Mutating a minibinder against a lichenan-specific phosphotransferase IIA component

The target is the lichenan-specific phosphotransferase enzyme IIA component from Clostridium.

Target sequence: MEEIIMNLIMYSGEARSYAMEAMQAAKDGKIDEARELLGKATAQLTEAHHSQTKLIQGEAAGNKTEVSLLLVHAQDHLMTTMTLKDIAAEIIDIREQLLNK

Starting binder sequence: SIRFYEVMRIFKEKGFEGFKSNSKEEKEKIVEELKSLLEEFKKNPDASESTKAFVQEDYDIIAYLILKQ

This is the structural model for those sequences.
Amino acid sequence: MEEIIMNLIMYSGEARSYAMEAMQAAKDGKIDEARELLGKATAQLTEAHHSQTKLIQGEAAGNKTEVSLLLVHAQDHLMTTMTLKDIAAEIIDIREQLLNK
Amino acid sequence: SIRFYEVMRIFKEKGFEGFKSNSKEEKEKIVEELKSLLEEFKKNPDASESTKAFVQEDYDIIAYLILKQ
Repeated sequence: MEEIIMNLIMYSGEARSYAMEAMQAAKDGKIDEARELLGKATAQLTEAHHSQTKLIQGEAAGNKTEVSLLLVHAQDHLMTTMTLKDIAAEIIDIREQLLNK
Repeated sequence: SIRFYEVMRIFKEKGFEGFKSNSKEEKEKIVEELKSLLEEFKKNPDASESTKAFVQEDYDIIAYLILKQ
């Protein structure tokens, strides 16, 4: 359990930082770099999501996980970071359009 | 000033190292290193208050998980 929480926190945190860097690179006009950084954010979130998927599949098979505030918080970091990454993709598109005007 | 992605990379590398360590002394040393890094990042004028809060909260959880083992 604690390893899963650690994975969720660590991969989500690094993914969030890549998404923030991607938006900054796009703001600086470096669109190709921004998309590369966003790809790194997505890769980190894929690793975090594997841990969450294992918990859900275990519960569906009757192996219930005890919910703690730490687990809820780790899930919040994952889900809010996934949303931030999707918004970052939209911000990069907007910045690219502004450069082409 | 230290950037958010630099902090999160070190948190991940050192966090896993501390979590997996069998040495109480090494765990405590790593937690102190991460705390120093957090305090340095909080002085970064380019980081938003919400990003600083995110890093603070990550530190709190990582330190707890490292030291609980």

All structures and binding effects here are computed rather than measured, and would need confirming by experiment.

Swapping in F19V/D58E is predicted to leave the starting design, our first reference, a much weaker binder. In the binder's helix 1, F19 lies against target E2, E3 and M6, whereas valine reaches only M6. In helix 3, E58 keeps the hydrogen bond that D58 makes to target H77. The lost ring is a plausible cause, but this step cannot separate the mutations.

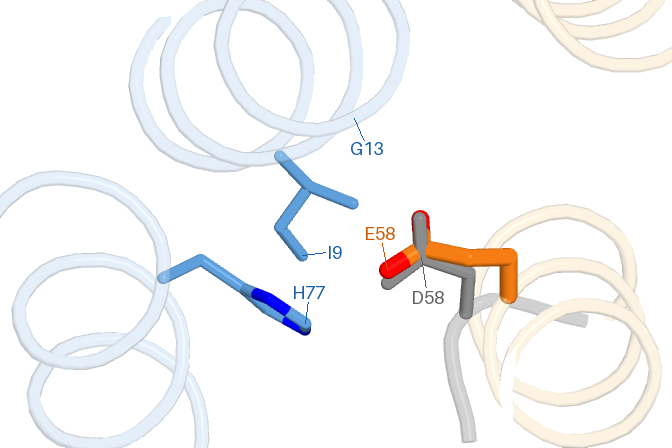
D58E near target I9, G13 and H77, with the old side chain gray, the new one orange and target residues blue. In every panel, a dashed line is a polar contact in that particular model; the text counts only contacts that most of the models share.

Were the binder to take on F16L, the expected result would be a large loss of binding. F16, in helix 1, rests on target N7, M10 and Y11. With leucine the pose shifts: residue 16 meets target E2, E3 and M6, and binder F4 leaves target R16, S17 and M20. The broad aromatic ring probably helps hold the helix in register.

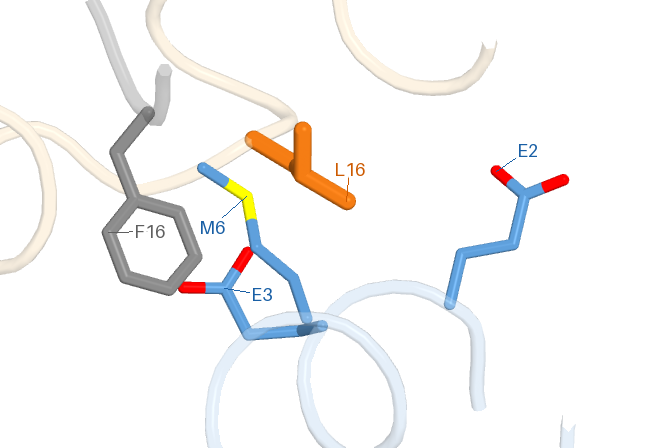
F16L with target E2, E3 and M6, the old binder laid onto the new pose.

Introducing E57Q should leave predicted binding about intact. Glutamine still touches target H73 from helix 3 but drops glutamate's hydrogen bond to it, so that bond seems to contribute little. With no gain, the reference stays.

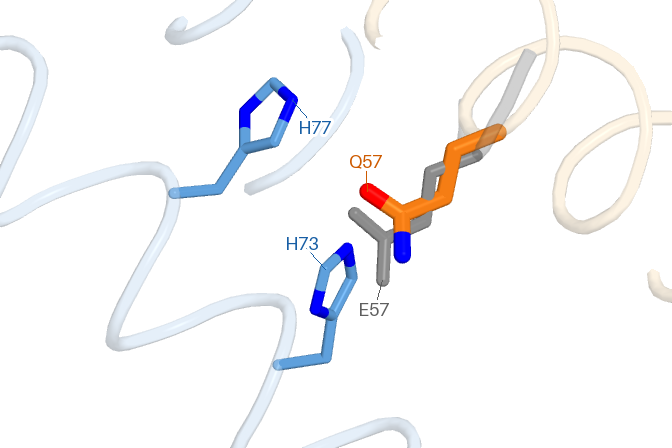
E57Q beside target H73 and H77.

Should F19L/N22K/D58H be made, modelled recognition of the target deteriorates sharply. L19 holds none of the phenylalanine's contacts, and loop residue 22 has no lasting contact as asparagine or lysine. H58 gives up target H77 to touch I9 and hydrogen-bond to its backbone. Again a large loss accompanies less coverage at position 19, though the blame may be shared.

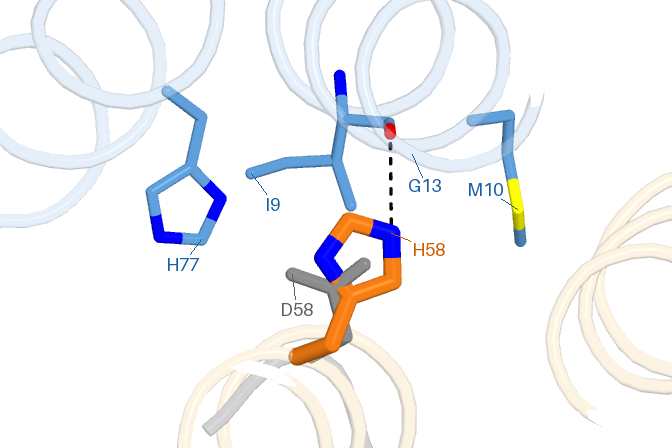
D58H among target I9, M10, G13 and H77.

Swapping in F54H/E57H/D58L leaves an about equally good binder in the prediction, and the reference is unchanged. In helix 3, F54 covers target G13, R16 and H77, while histidine keeps only R16. H57 preserves the hydrogen bond to target H73, and L58 merely grazes I9 and H77, losing aspartate's bond. New contacts from binder Y5 to target Y18 and binder M8 to target E14 may compensate.

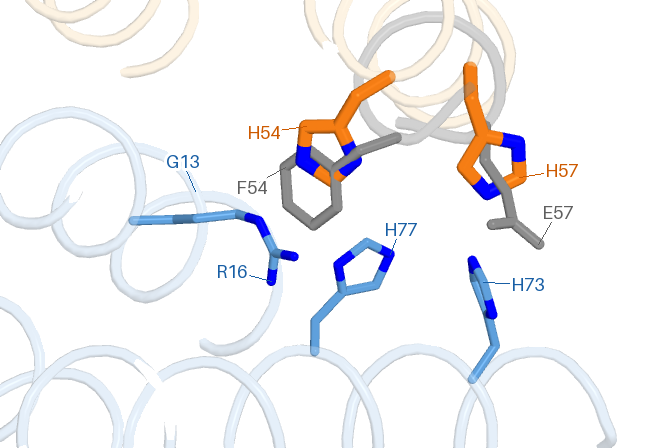
F54H and E57H with target G13, R16, H73 and H77.

Were the binder to take on F19Y/I61L, the computed result would be a loss of binding. Y19 retains the ring's contacts and adds a hydrogen bond to the backbone of target E3. In helix 3, I61 touches target I9, L70 and H73, but leucine keeps only I9. The contacts point toward leucine's different branching as the problem, without proving it.

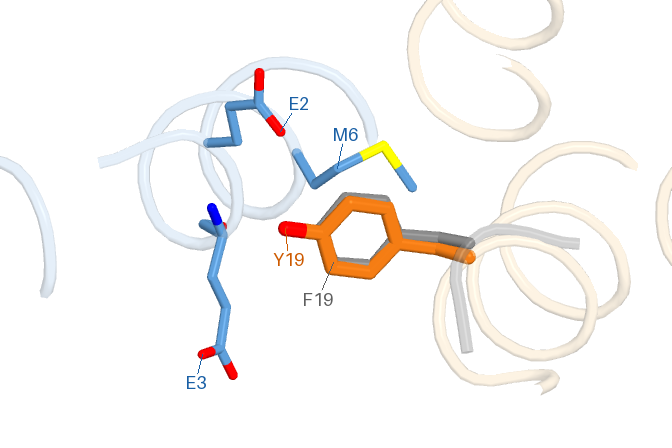
F19Y against target E2, E3 and M6.

Introducing G15A is predicted to raise binding. Glycine in helix 1 hardly reaches target M6 and M10, while alanine's methyl group settles against M10. It probably fills a small gap, and alanine also favors a helix more than glycine does. Elsewhere, binder F4 gains a backbone hydrogen bond to target E21, and binder Y5 and M8 meet target Y18 and E14, respectively. This design becomes the reference.

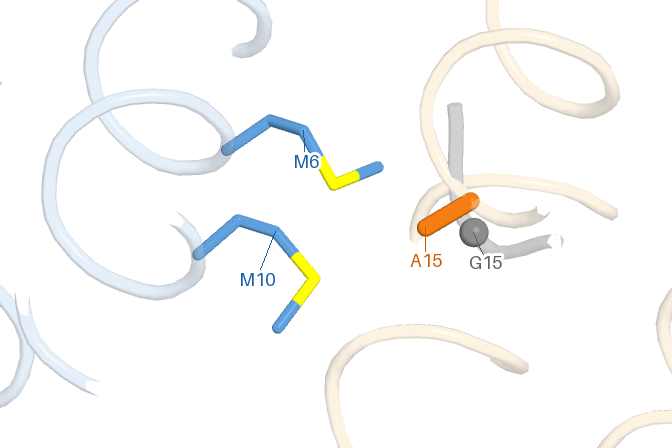
G15A facing target M6 and M10.

Should K12Q be made, predicted recognition deteriorates severely. K12, in helix 1, lies along target M10 and Y11, forms a salt bridge with E14 and hydrogen-bonds to Q44. Glutamine is shorter and neutral, so it cannot make that salt bridge. The mutant's placement on the target is too uncertain to read new contacts from, but lysine appears to be an anchor.

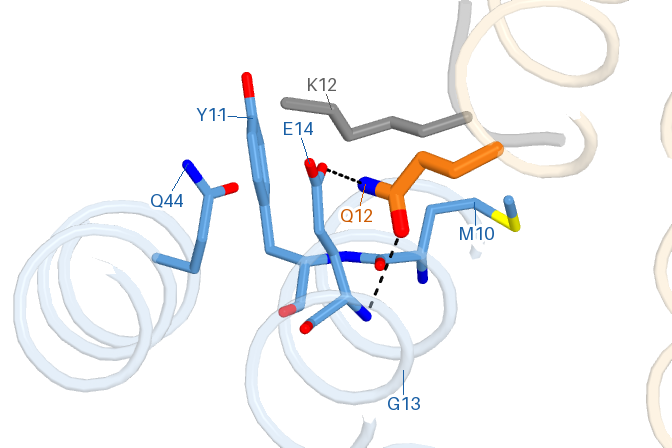
K12Q with target M10, Y11, G13, E14 and Q44.

Swapping in F11Y is expected to leave a weaker binder. Tyrosine at this helix 1 position presses on target M10, which phenylalanine only brushes. However, binder M8 loses target E14, binder I61 loses target I9, and binder Q69 loses its hydrogen bond to target E2. Other contacts form, so the cause is unclear, but a local gain need not help the whole interface.

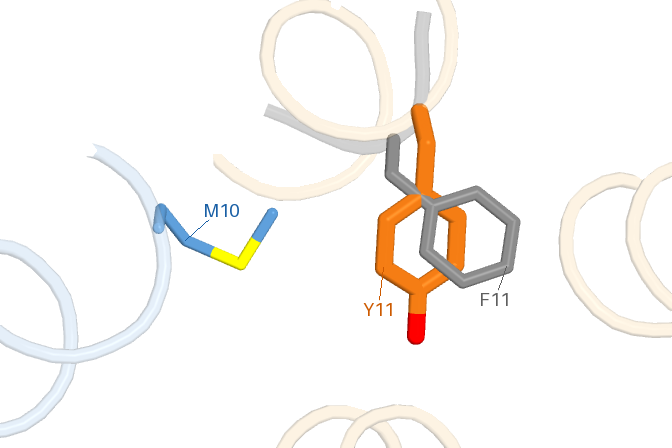
F11Y beside target M10.

Were the binder to take on F4M/Y5F, the predicted result would be a loss of binding. Near the start of helix 1, F4 covers target S17 and M20; methionine leaves both and lies against E21, keeping the backbone hydrogen bond. F5 retains tyrosine's contacts with target S17, Y18 and E21, and adds L37 and a backbone bond to E21. Losing the ring at position 4 may outweigh those additions.

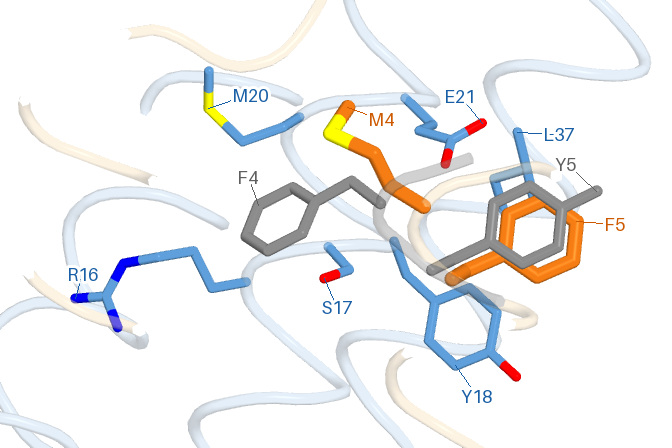
Y5F and F4M with target R16, S17, Y18, M20, E21 and L37.

Introducing R3K leaves computed binding essentially intact, and the reference stands. Arginine, in the loop before helix 1, forms a salt bridge with target E21, which lysine scarcely reaches. This bridge seems dispensable, as charge pairs at an interface's edge often are.

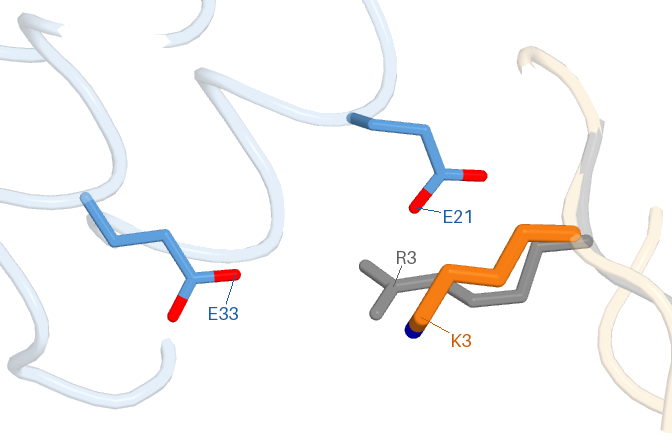
R3K near target E21 and E33.

Should Y5S/I62A be made, recognition is predicted to improve. Serine gives up tyrosine's contact with target S17 but stays against Y18, and hydrogen-bonds to E21 through both side chain and backbone. In helix 3, I62 touches target M6 and M10, and alanine keeps only M6. Smaller side chains may let the binder seat more comfortably, though neither mutation can claim the credit alone. Both carry forward into the new reference.

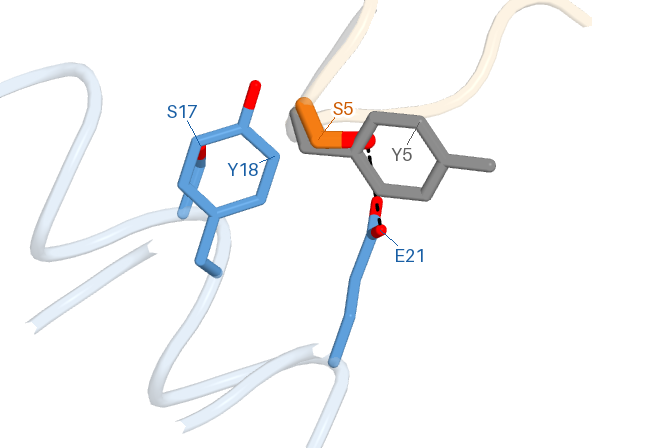
Y5S with target S17, Y18 and E21.

Swapping in R3K/R9H/A15L leaves a weaker binder in the model. K3 again loses the salt bridge to target E21. H9, in helix 1, keeps arginine's contact with target E14 and adds a hydrogen bond, while L15 touches target M6 and M10, as alanine now does. Since R3K was tolerated earlier, suspicion falls on crowding by leucine or the lost positive charge at position 9.

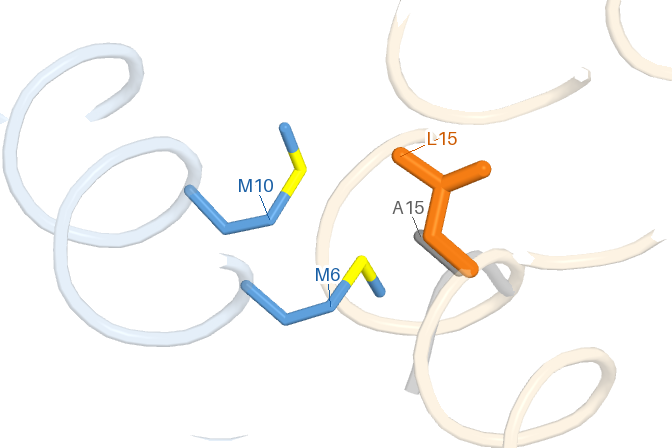
A15L against target M6 and M10.

Were the binder to take on F4Q/F16V/A62L, the predicted result would be a large loss of binding. Q4 keeps target S17 but loses M20 and the backbone bond to E21. V16 holds only target M10, where phenylalanine spans M6, N7, M10 and Y11. L62 trades target M6 for M10. Removing aromatic coverage is a likely cause, consistent with F16L, though the contributions are not separated.

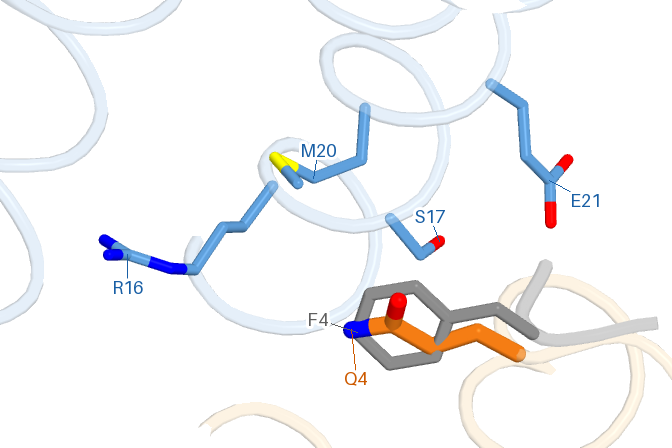
F4Q with target R16, S17, M20 and E21.

Introducing F4Y/F19M/D58N is expected to raise binding. Y4 preserves the ring's contacts with target S17 and M20 and the backbone bond to E21. M19 releases target E3 but, unlike valine or leucine earlier, still reaches both E2 and M6. N58 only skims target I9 and M10, and binder E57 takes over the hydrogen bond to target H77. The contacts do not clearly explain the gain, which belongs to the set. All three mutations enter the reference.

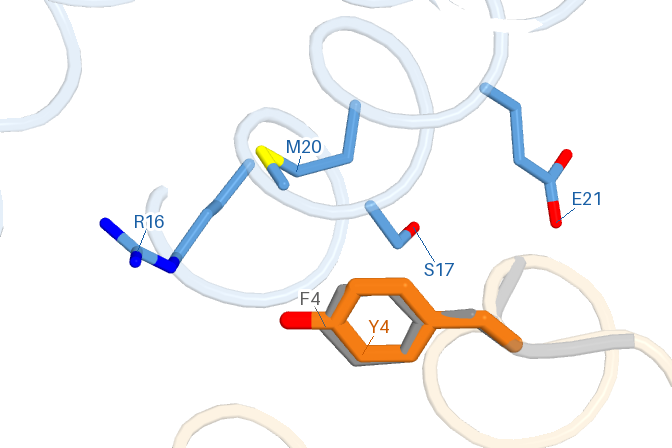
F4Y with target R16, S17, M20 and E21.

Should A15S/Y64R be made, modelled recognition continues about unaltered, so the reference is kept. Serine, close to alanine in size, maintains the contacts with target M6 and M10. In helix 3, Y64 leans on target L70, which arginine hardly meets. Unless the effects offset each other, position 15 accepts a small polar group and the ring at 64 matters little.

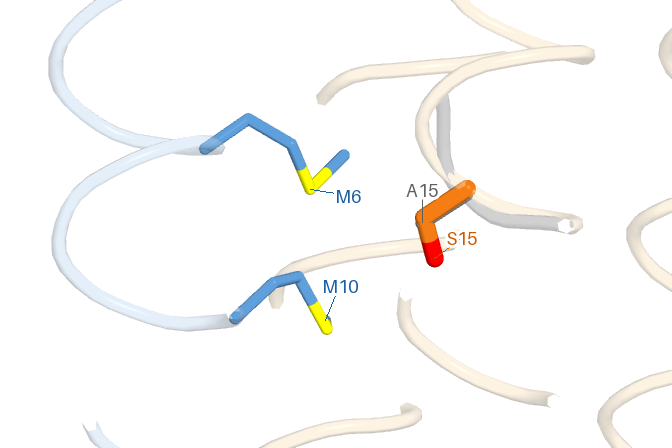
A15S facing target M6 and M10.

Swapping in S5R/K12R/E57M is predicted to leave a far weaker binder. R5 replaces serine's side-chain hydrogen bond to target E21 with a salt bridge and reaches L37. R12 keeps target M10, Y11 and the E14 salt bridge but loses the bond to Q44. M57 still touches target H73 but loses the hydrogen bonds to H73 and H77. Any of these could contribute, and conserving the charge at position 12 does not conserve all of lysine's interactions.

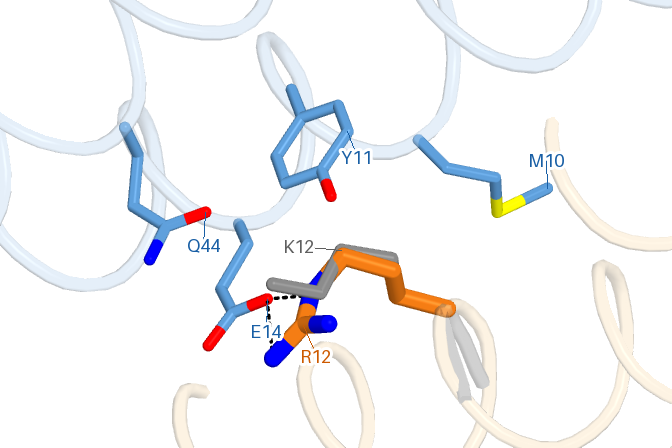
K12R with target M10, Y11, E14 and Q44.

Were the binder to take on A15V, the computed result would be a loss of binding. Valine meets the same target residues as alanine, M6 and M10, while binder Y64 loses target L70. Its branched side chain is probably too bulky here and less suited to a helix. That reading fits the gain with alanine, the tolerance of serine and the loss in the step containing leucine.

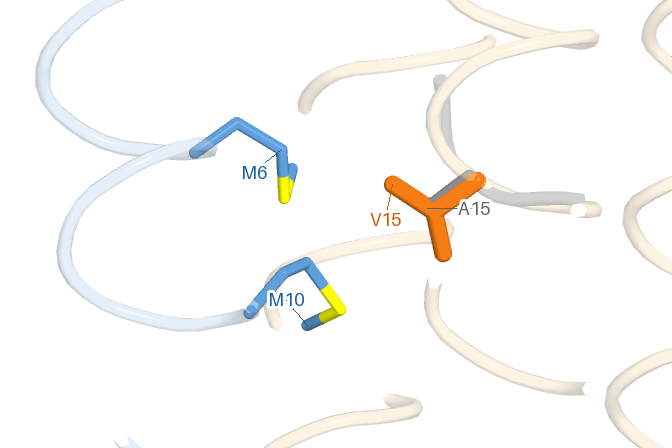
A15V against target M6 and M10.

The best design is the reference carrying F4Y/Y5S/G15A/F19M/D58N/I62A. It is predicted to bind far better than the starting design, and its interface is modelled with confidence.

Final binder sequence: SIRYSEVMRIFKEKAFEGMKSNSKEEKEKIVEELKSLLEEFKKNPDASESTKAFVQENYDIAAYLILKQ

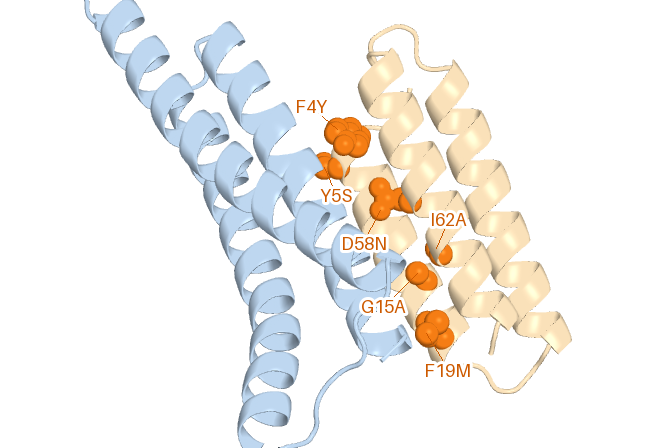
The final complex, with the target pale blue, the binder pale orange and side chains that differ from the start as orange spheres.

The predictions favor a binder whose helix 1 follows the target surface from E2 to E21, covering M6 and M10. The clearest preferences are lysine at binder position 12, pairing with target E14 and Q44; phenylalanine at 16, spread over target M10 and Y11; and a small residue at 15, alanine or perhaps serine. Evidence from combined mutations also favors an aromatic ring at 4 over target S17 and M20, phenylalanine or methionine at 19 reaching target E2 and M6, isoleucine at 61 against target I9 and L70, and serine at 5 together with alanine at 62.

Binder positions 3, 54, 57, 58 and 64 look more forgiving in at least some combinations. The predictions argue against replacing K12, shrinking F16 or the ring at 4, enlarging residue 15 to valine, or putting tyrosine at 11. An extra hydrogen bond or salt bridge does not by itself signal better predicted binding to this target.